# Mutating a minibinder against a bacterial YCII-related domain-containing protein

The target is a YCII-related domain-containing protein from bacteria.

Target sequence: MPEYAIVYHNAKMPDTPEEGAAHRQNWQEWIDGLGDAIVNPGTPFGPSKIVSSDGVSDATPNGLKGFAIVKAADFEEAIEIAKGDPYLRFGAVEVAELMKMG

Starting minibinder: GVKIEVNLIHPPGEKYINIQFRYEKDGRTLFVTSFMELTKEEVEVTGVKVPVDKEKLKEKLKEKIEFAKKKGFSEEYIEALKEILKRV

Predicted complex (target, then binder):
């Protein structure tokens, strides 16, 4: 089954500690609802930088804030999974297929 | 054989910790996660000291098992949850 990265971009902070707690609960429920479709639940990133032959710059507006890897039948299903991510209240996610080498 | 690894993800200053269990059996890998409030108490799971309440972790795992059964998740996923619970 194909695998897809969900890459988390810059997000606004929750307005209150209560909103932050609700987000953690909602994200936990979203992950639990995916079950074994989760290939790798990922990890949050610290601040990110863009490095190129021209130099180093801050990664804005599409800074990397984390990732997850899910399996889905196709790209359309992976997009539907991502549409359910509670992160979307705060920021955007980017979905890309992990290409198999073989 | 069954192998269970525990990874802890705790950004500085957060009151909650993300516990990631990696379950491996016969070349298959499954992940289980749980967000829990940090406590002064610790429970040791597979050689890793997890700073959460032991009974609350057990309760959360039991809840995940019942949810997985209700949702009709695979027998392998449900077994992974049960094997993790045995280690708590």
């Amino acid at each position: 089954m194909p695998e897809y990265a969900i890459v988390y971009h810059n997000a606004k902070m929750p307005d209150t500690p209560e909103e932050g707690a609700a987000h953690r609960q909602n994200w936990q429920e979203w992950i639990d609802g995916l079950g074994d479709a989760i290939v790798n639940p990922g990890t949050p990133f610290g601040p990110s930088k863009i490095v190129s032959s021209d130099g180093v710059s801050d990664a804005t507006p599409n800074g990397l804030k984390g990732f997850a890897i899910v399996k889905a039948a196709d790209f359309e299903e992976a997009i539907e999974i991502a549409k359910g991510d509670p992160y979307l209240r705060f920021g955007a996610v980017e979905v890309a297929e992990l290409m198999k080498m073989g | 054989g069954v192998k269970i690894e525990v990874n802890l993800i705790h950004p500085p200053g957060e009151k909650y910790i993300n516990i990631q269990f990696r379950y491996e059996k016969d070349g298959r890998t499954l992940f289980v996660t749980s967000f829990m409030e940090l406590t002064k108490e610790e429970v040791e799971v597979t050689g890793v000291k997890v700073p959460v309440d032991k009974e609350k972790l057990k309760e959360k795992l039991k809840e995940k098992i019942e949810f997985a059964k209700k949702k009709g998740f695979s027998e392998e996923y449900i077994e992974a949850l049960k094997e993790i619970l045995k280690r708590v």

All structures and binding outcomes here are computational predictions, not measurements.

## Design 1: E14G

E14G is expected to reduce affinity sharply relative to the starting design. Glu14 sits in a binder loop and forms a salt bridge with Arg24, on a target helix. With glycine there, the binder cannot be placed reliably on the target. Glycine removes the charge and may also loosen the loop, and either could contribute. The starting design remains the running best.

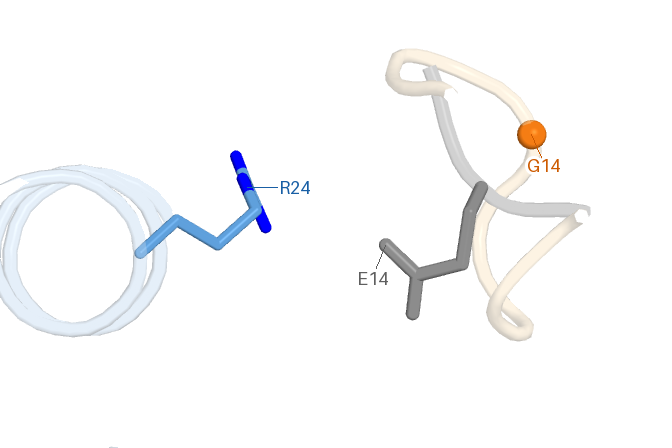
E14G laid onto the earlier pose near target Arg24, with the old side chain in gray, the new residue in orange and the target's residues in blue. Each close-up shows one of several predicted models, with close polar atoms joined by dashes; the description keeps to bonds found in a majority of the models.

## Design 2: L30D/T33N/F35N/F67K

With L30D/T33N/F35N/F67K, the binder is predicted to bind far more weakly, and the set is dropped. On the binder's third strand, Leu30 lies against target Asp36, Thr33 hydrogen-bonds to target Gln28, and Phe35 covers target Arg24 and Trp27. Phe67, on the binder's first helix, rests on target Asp32 and Gly33. The variant has no dependable docking geometry. Losing so much nonpolar surface is a plausible cause, though no single mutation can be blamed.

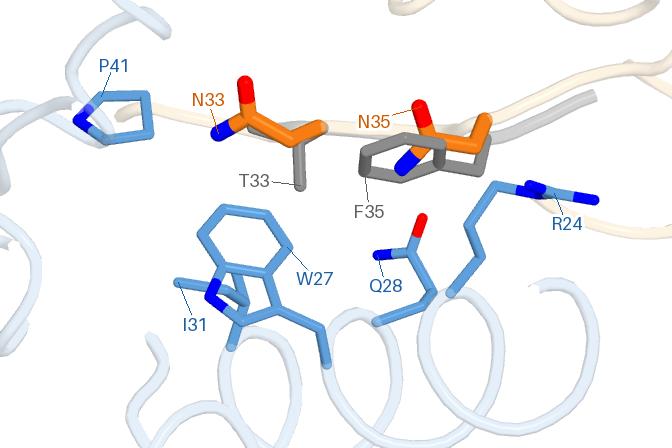
T33N and F35N laid onto the earlier pose, with target Arg24, Trp27, Gln28, Ile31 and Pro41.

## Design 3: E14R

E14R is expected to reduce affinity greatly and is not kept. It puts a positive charge where binder Glu14 pairs with target Arg24, and the modelled complex becomes uncertain. Repulsion may play a part, but since glycine also fares badly, the simpler inference is that the starting design depends on the salt bridge.

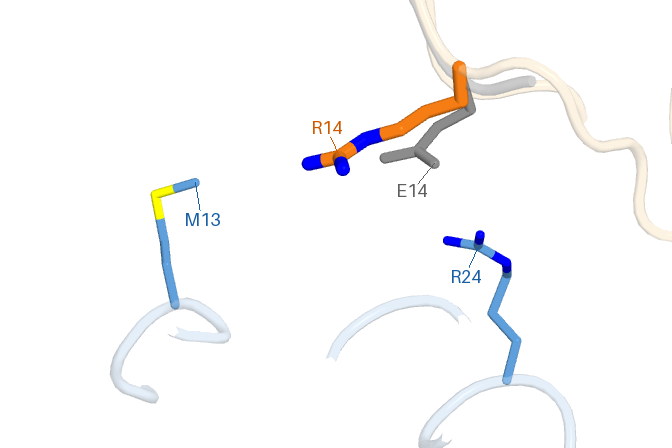
E14R laid onto the earlier pose, with target Met13 and Arg24.

## Design 4: S34Y

The S34Y design is predicted to bind more weakly, so serine stays. Ser34, on the binder's third strand, only grazes target Gln28, and tyrosine does no more despite its size. The ring adds bulk without finding a partner, although the contacts themselves do not explain the loss.

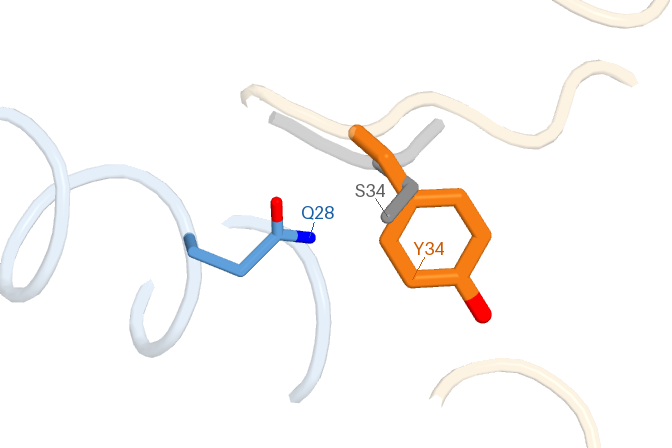
S34Y beside target Gln28.

## Design 5: F31W

F31W is expected to enhance affinity, and this design becomes the running best. Phe31, on the binder's third strand, lies across a target loop at Val39, Asn40 and Pro41. Tryptophan keeps the contact with Pro41 and adds a hydrogen bond to the backbone of Val39. The indole probably suits this loop because it offers both a flat face for the proline and an NH for a carbonyl, whereas a phenyl ring offers only the face.

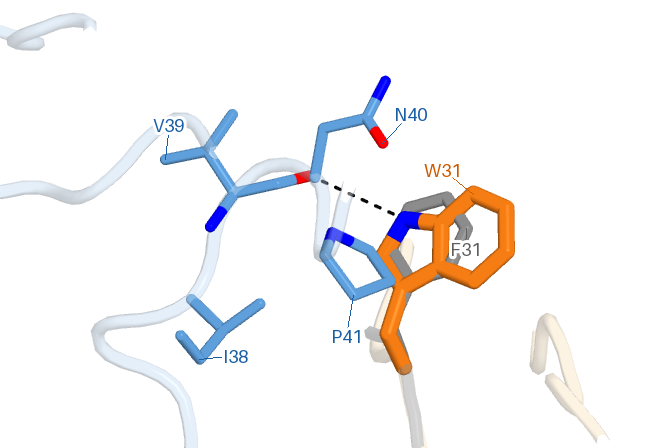
F31W with target Ile38, Val39, Asn40 and Pro41.

## Design 6: L30E

Adding L30E gives a design predicted to bind much more weakly than the running best, and leucine is retained. Binder Leu30 leans against target Asp36, while the glutamate variant yields no trustworthy arrangement of the two chains. A likely reason is that it trades a nonpolar contact for a carboxylate next to another carboxylate. Design 2 also has an acid here, though among other mutations.

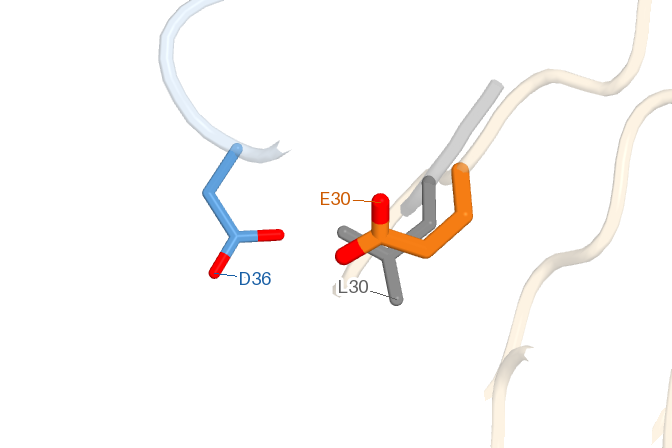
L30E beside target Asp36.

## Design 7: F35Q

F35Q is expected to reduce affinity and is set aside. Binder Phe35 presses its ring against target Arg24 and Trp27 and makes a backbone hydrogen bond with target Gln28. Glutamine preserves that bond and still reaches Arg24, but loses Trp27. This suggests that contact between the two aromatic side chains contributes something a flexible amide cannot.

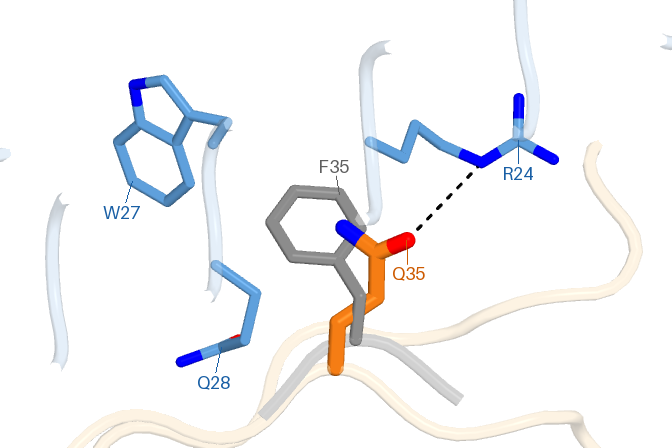
F35Q with target Arg24, Trp27 and Gln28.

## Design 8: F35Y

The binder carrying F35Y is predicted to bind more weakly, leaving the running best unchanged. Tyr35 meets target Arg24 and Gln28, but both the Trp27 contact and the backbone hydrogen bond to Gln28 disappear. Elsewhere, binder Tyr16 leaves target Arg24 and binder Leu30 leaves target Asp36. Accommodating the hydroxyl may shift the binder, so an aromatic ring alone does not seem sufficient.

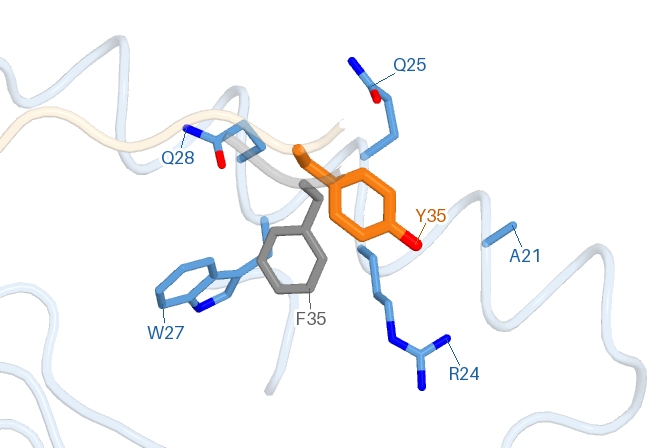
F35Y with target Ala21, Arg24, Gln25, Trp27 and Gln28.

## Design 9: F35D

F35D is expected to reduce affinity, and phenylalanine stays. Binder Asp35 holds only the backbone hydrogen bond with target Gln28, giving up the packing against target Arg24 and Trp27. An acid could in principle pair with that arginine, but no salt bridge appears, so apparently nothing compensates for the missing ring.

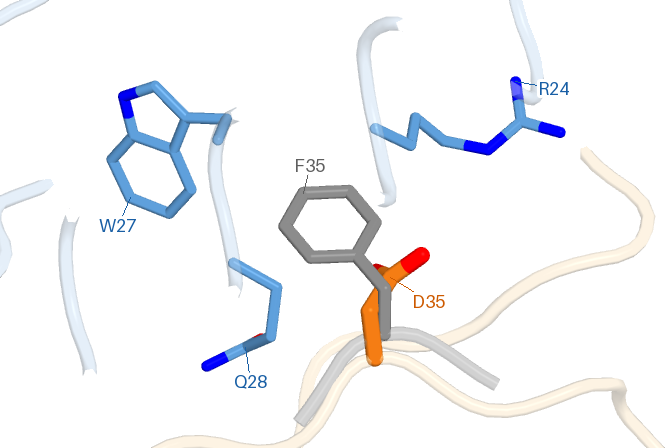
F35D with target Arg24, Trp27 and Gln28.

## Design 10: S34D

With S34D, the binder is predicted to bind more tightly, and the mutation joins F31W in the running best. Where binder Ser34 just brushes target Gln28, aspartate settles against it, although binder Phe35 loses its backbone hydrogen bond to that glutamine. Set beside the tyrosine result, this suggests that a compact polar side chain fits next to Gln28 better than a large ring. No salt bridge is seen, so the role of the charge is unclear.

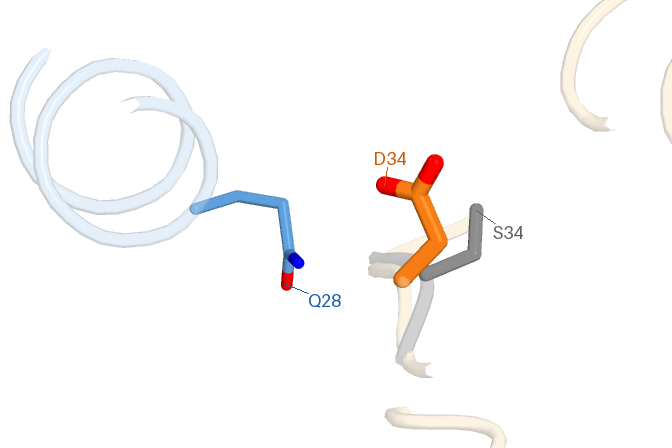
S34D beside target Gln28.

## Design 11: Y77W

Y77W is expected to reduce affinity substantially and is not carried forward. Tyr77, on the binder's second helix, sits over Gly35 and Asp36 in a target loop. Tryptophan touches the same residues, and binder Trp31 even gains a contact with target Asn40, so the contacts do not account for the drop. The larger ring may simply fit less well here.

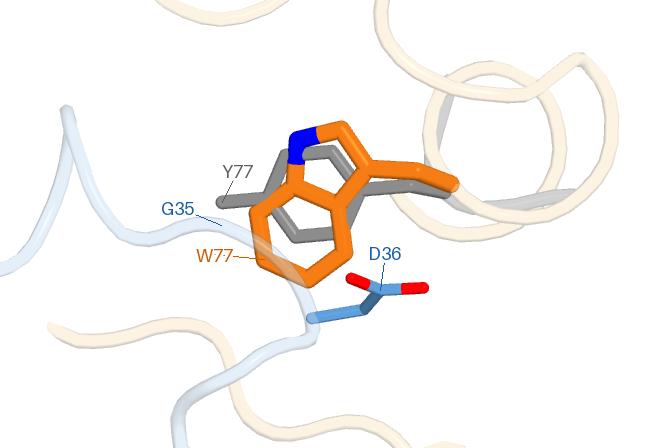
Y77W with target Gly35 and Asp36.

## Design 12: F35N

The F35N design is predicted to bind far more weakly and is discarded. In the running best, binder Phe35 lies against target Arg24, Trp27 and Gln28, whereas asparagine makes only a backbone hydrogen bond with Gln28. Binder Glu14 regains its salt bridge to target Arg24, which the running best lacks, and binder Trp31 picks up target Asn40. These gains apparently cannot make up for uncovering the target helix.

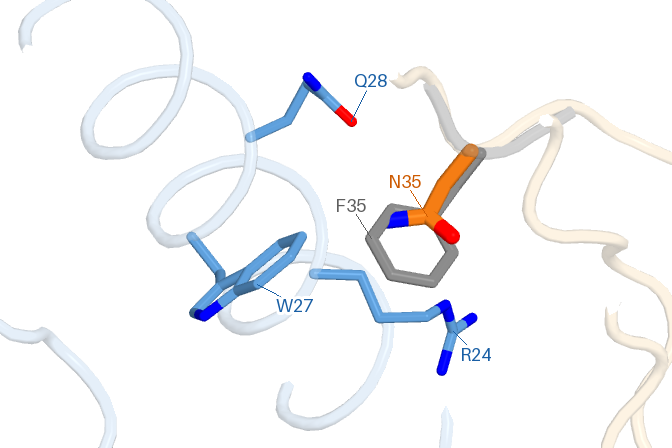
F35N with target Arg24, Trp27 and Gln28.

## Design 13: T33Y

T33Y is expected to reduce affinity severely, so threonine is retained. Binder Thr33 hydrogen-bonds to target Gln28 through both backbone and side chain, and also touches target Pro41, linking the target's helix and loop. With tyrosine, no reliable bound structure emerges. A site that accommodates a small, branched side chain probably has no room for a phenol ring.

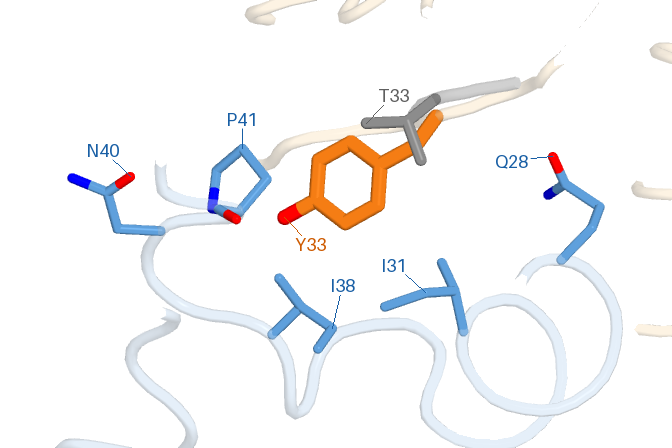
T33Y with target Gln28, Ile31, Ile38, Asn40 and Pro41.

## Design 14: P11M/T46N/K70R/F73M

Together, P11M/T46N/K70R/F73M are expected to enhance affinity, and all four enter the running best. In one binder loop, Met11 reaches target Pro44, where Pro11 has no lasting contact. In another, Met73 keeps the contact that Phe73 makes with target Gly33 but gives up Gly35. Binder positions 46, in a loop, and 70, in the first helix, engage the target consistently neither before nor after. The new nonpolar contact at Pro44 is an attractive explanation, but no design isolates it.

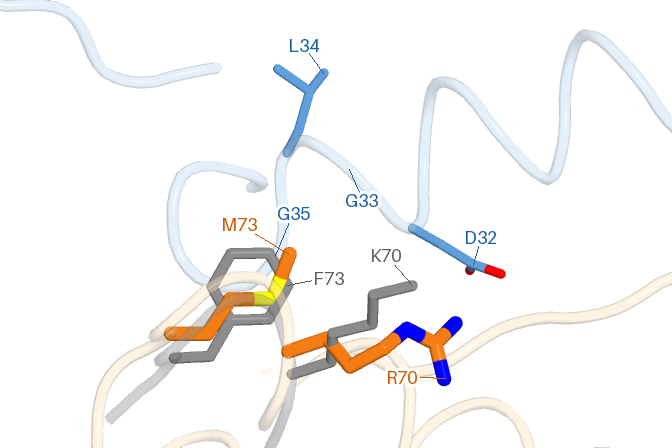
F73M and K70R with target Asp32, Gly33, Leu34 and Gly35.

## Design 15: W31F

The reversion W31F gives a design predicted to bind much more weakly, so tryptophan stays. Binder Phe31 again spreads over target Val39, Asn40 and Pro41, but cannot hydrogen-bond to the Val39 backbone. Binder Met11 also loses target Pro44, and binder Thr33 loses its side-chain bond to target Gln28 and its contact with Pro41. Tryptophan is now favored in two backgrounds, and its hydrogen bond may help hold the surrounding interface in register.

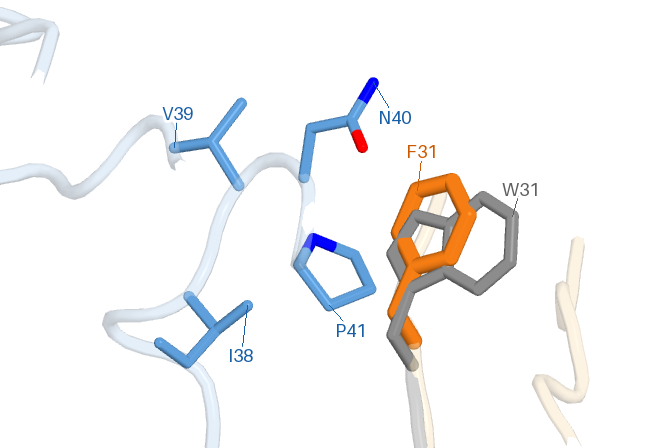
W31F with target Ile38, Val39, Asn40 and Pro41.

## Design 16: T33D

T33D is expected to reduce affinity by a wide margin and is rejected. Binder Thr33 bonds to target Gln28 and nestles against target Pro41, but the aspartate variant has no well-defined position on the target. Aspartate is similar in size, yet lacks the methyl group and the hydroxyl donor, and its charge is costly to bury. Taken with T33Y, this implies that both size and chemistry matter here.

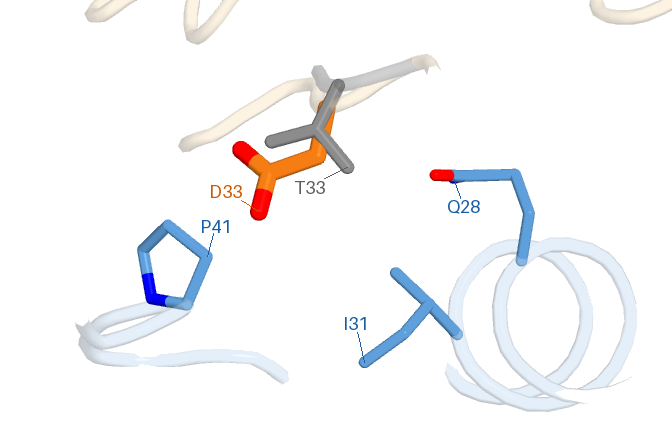
T33D laid onto the earlier pose, with target Gln28, Ile31 and Pro41.

## Design 17: Y16M/N18H/F35L/S74D

The combination Y16M/N18H/F35L/S74D is predicted to bind far more weakly, and none of it is kept. On the binder's second strand, Tyr16 rests against target Arg24 and Asn18 skims target Gln28. Binder Phe35 covers the same target helix, while binder Ser74, in a loop, hydrogen-bonds to target Asp36. The variant's placement is too uncertain to read new contacts. Removing two rings near Arg24 and putting an acid beside Asp36 could both hurt, but their effects cannot be separated here.

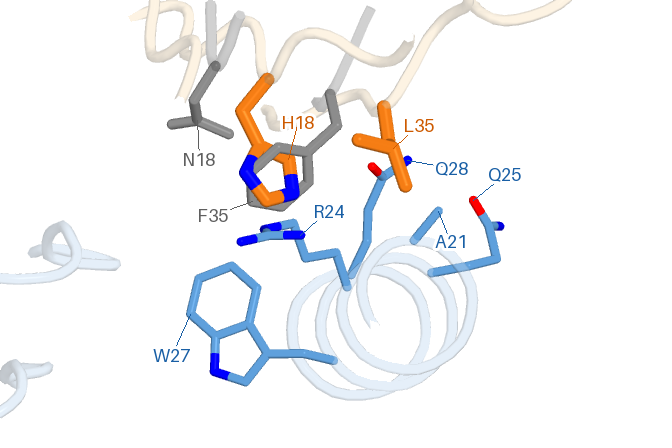
F35L and N18H with target Ala21, Arg24, Gln25, Trp27 and Gln28.

## Design 18: F35L

On its own, F35L is expected to reduce affinity greatly, and the running best stands. Binder Leu35 still meets target Arg24 and Gln28 but misses Trp27. Binder Tyr16 and Asp34 lose their contacts with target Arg24 and Gln28, respectively, although binder Trp31 gains target Asn40. Hydrophobicity alone therefore seems insufficient without the reach and flatness of the phenyl ring. This mutation could explain the loss in design 17, though that does not clear the other three.

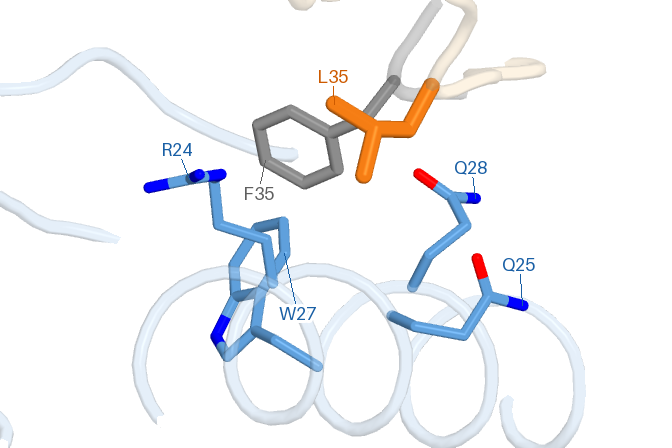
F35L with target Arg24, Gln25, Trp27 and Gln28.

## The overall best and what the target wants

The overall best is design 14, which carries P11M/F31W/S34D/T46N/K70R/F73M. It is predicted to bind far more tightly than the starting design, and its interface is modelled with confidence.

Final sequence: GVKIEVNLIHMPGEKYINIQFRYEKDGRTLWVTDFMELTKEEVEVNGVKVPVDKEKLKEKLKEKIEFAKRKGMSEEYIEALKEILKRV

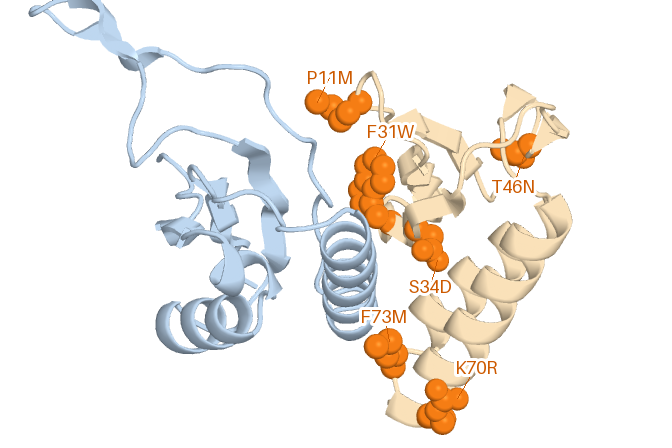
The whole final complex, with the target in pale blue, the binder in pale orange and the side chains that differ from the start as orange spheres.

The predictions favor a binder whose third strand spans the target's helix, at Arg24, Trp27 and Gln28, and its loop, from Asp36 to Pro41. Along that strand they favor a nonpolar leucine at 30, tryptophan at 31 for its ring and hydrogen-bond donor, threonine at 33 for its small size and hydroxyl, and a compact aspartate at 34. At 35 they favor phenylalanine, the only residue tried there that is seen to reach target Trp27.

Around this core, the favored binder sets Ile9 and Met11 against target Pro44, Tyr16 against target Arg24, Phe67 and Met73 against target Gly33, and Tyr77 against target Gly35 and Asp36. Binder Gln20, Lys64 and Ser74 make polar links to target Gly42, Asp32 and Asp36, respectively. Most of these positions are not tested individually. Binder Glu14 is worth keeping on the evidence of the starting design, although its salt bridge is absent from the final model.

The predictions disfavor acids at binder positions 30 and 33, bulkier rings at 33, 34 and 77, glycine or arginine at 14, and every replacement tried for Phe35, even ones as conservative as tyrosine and leucine.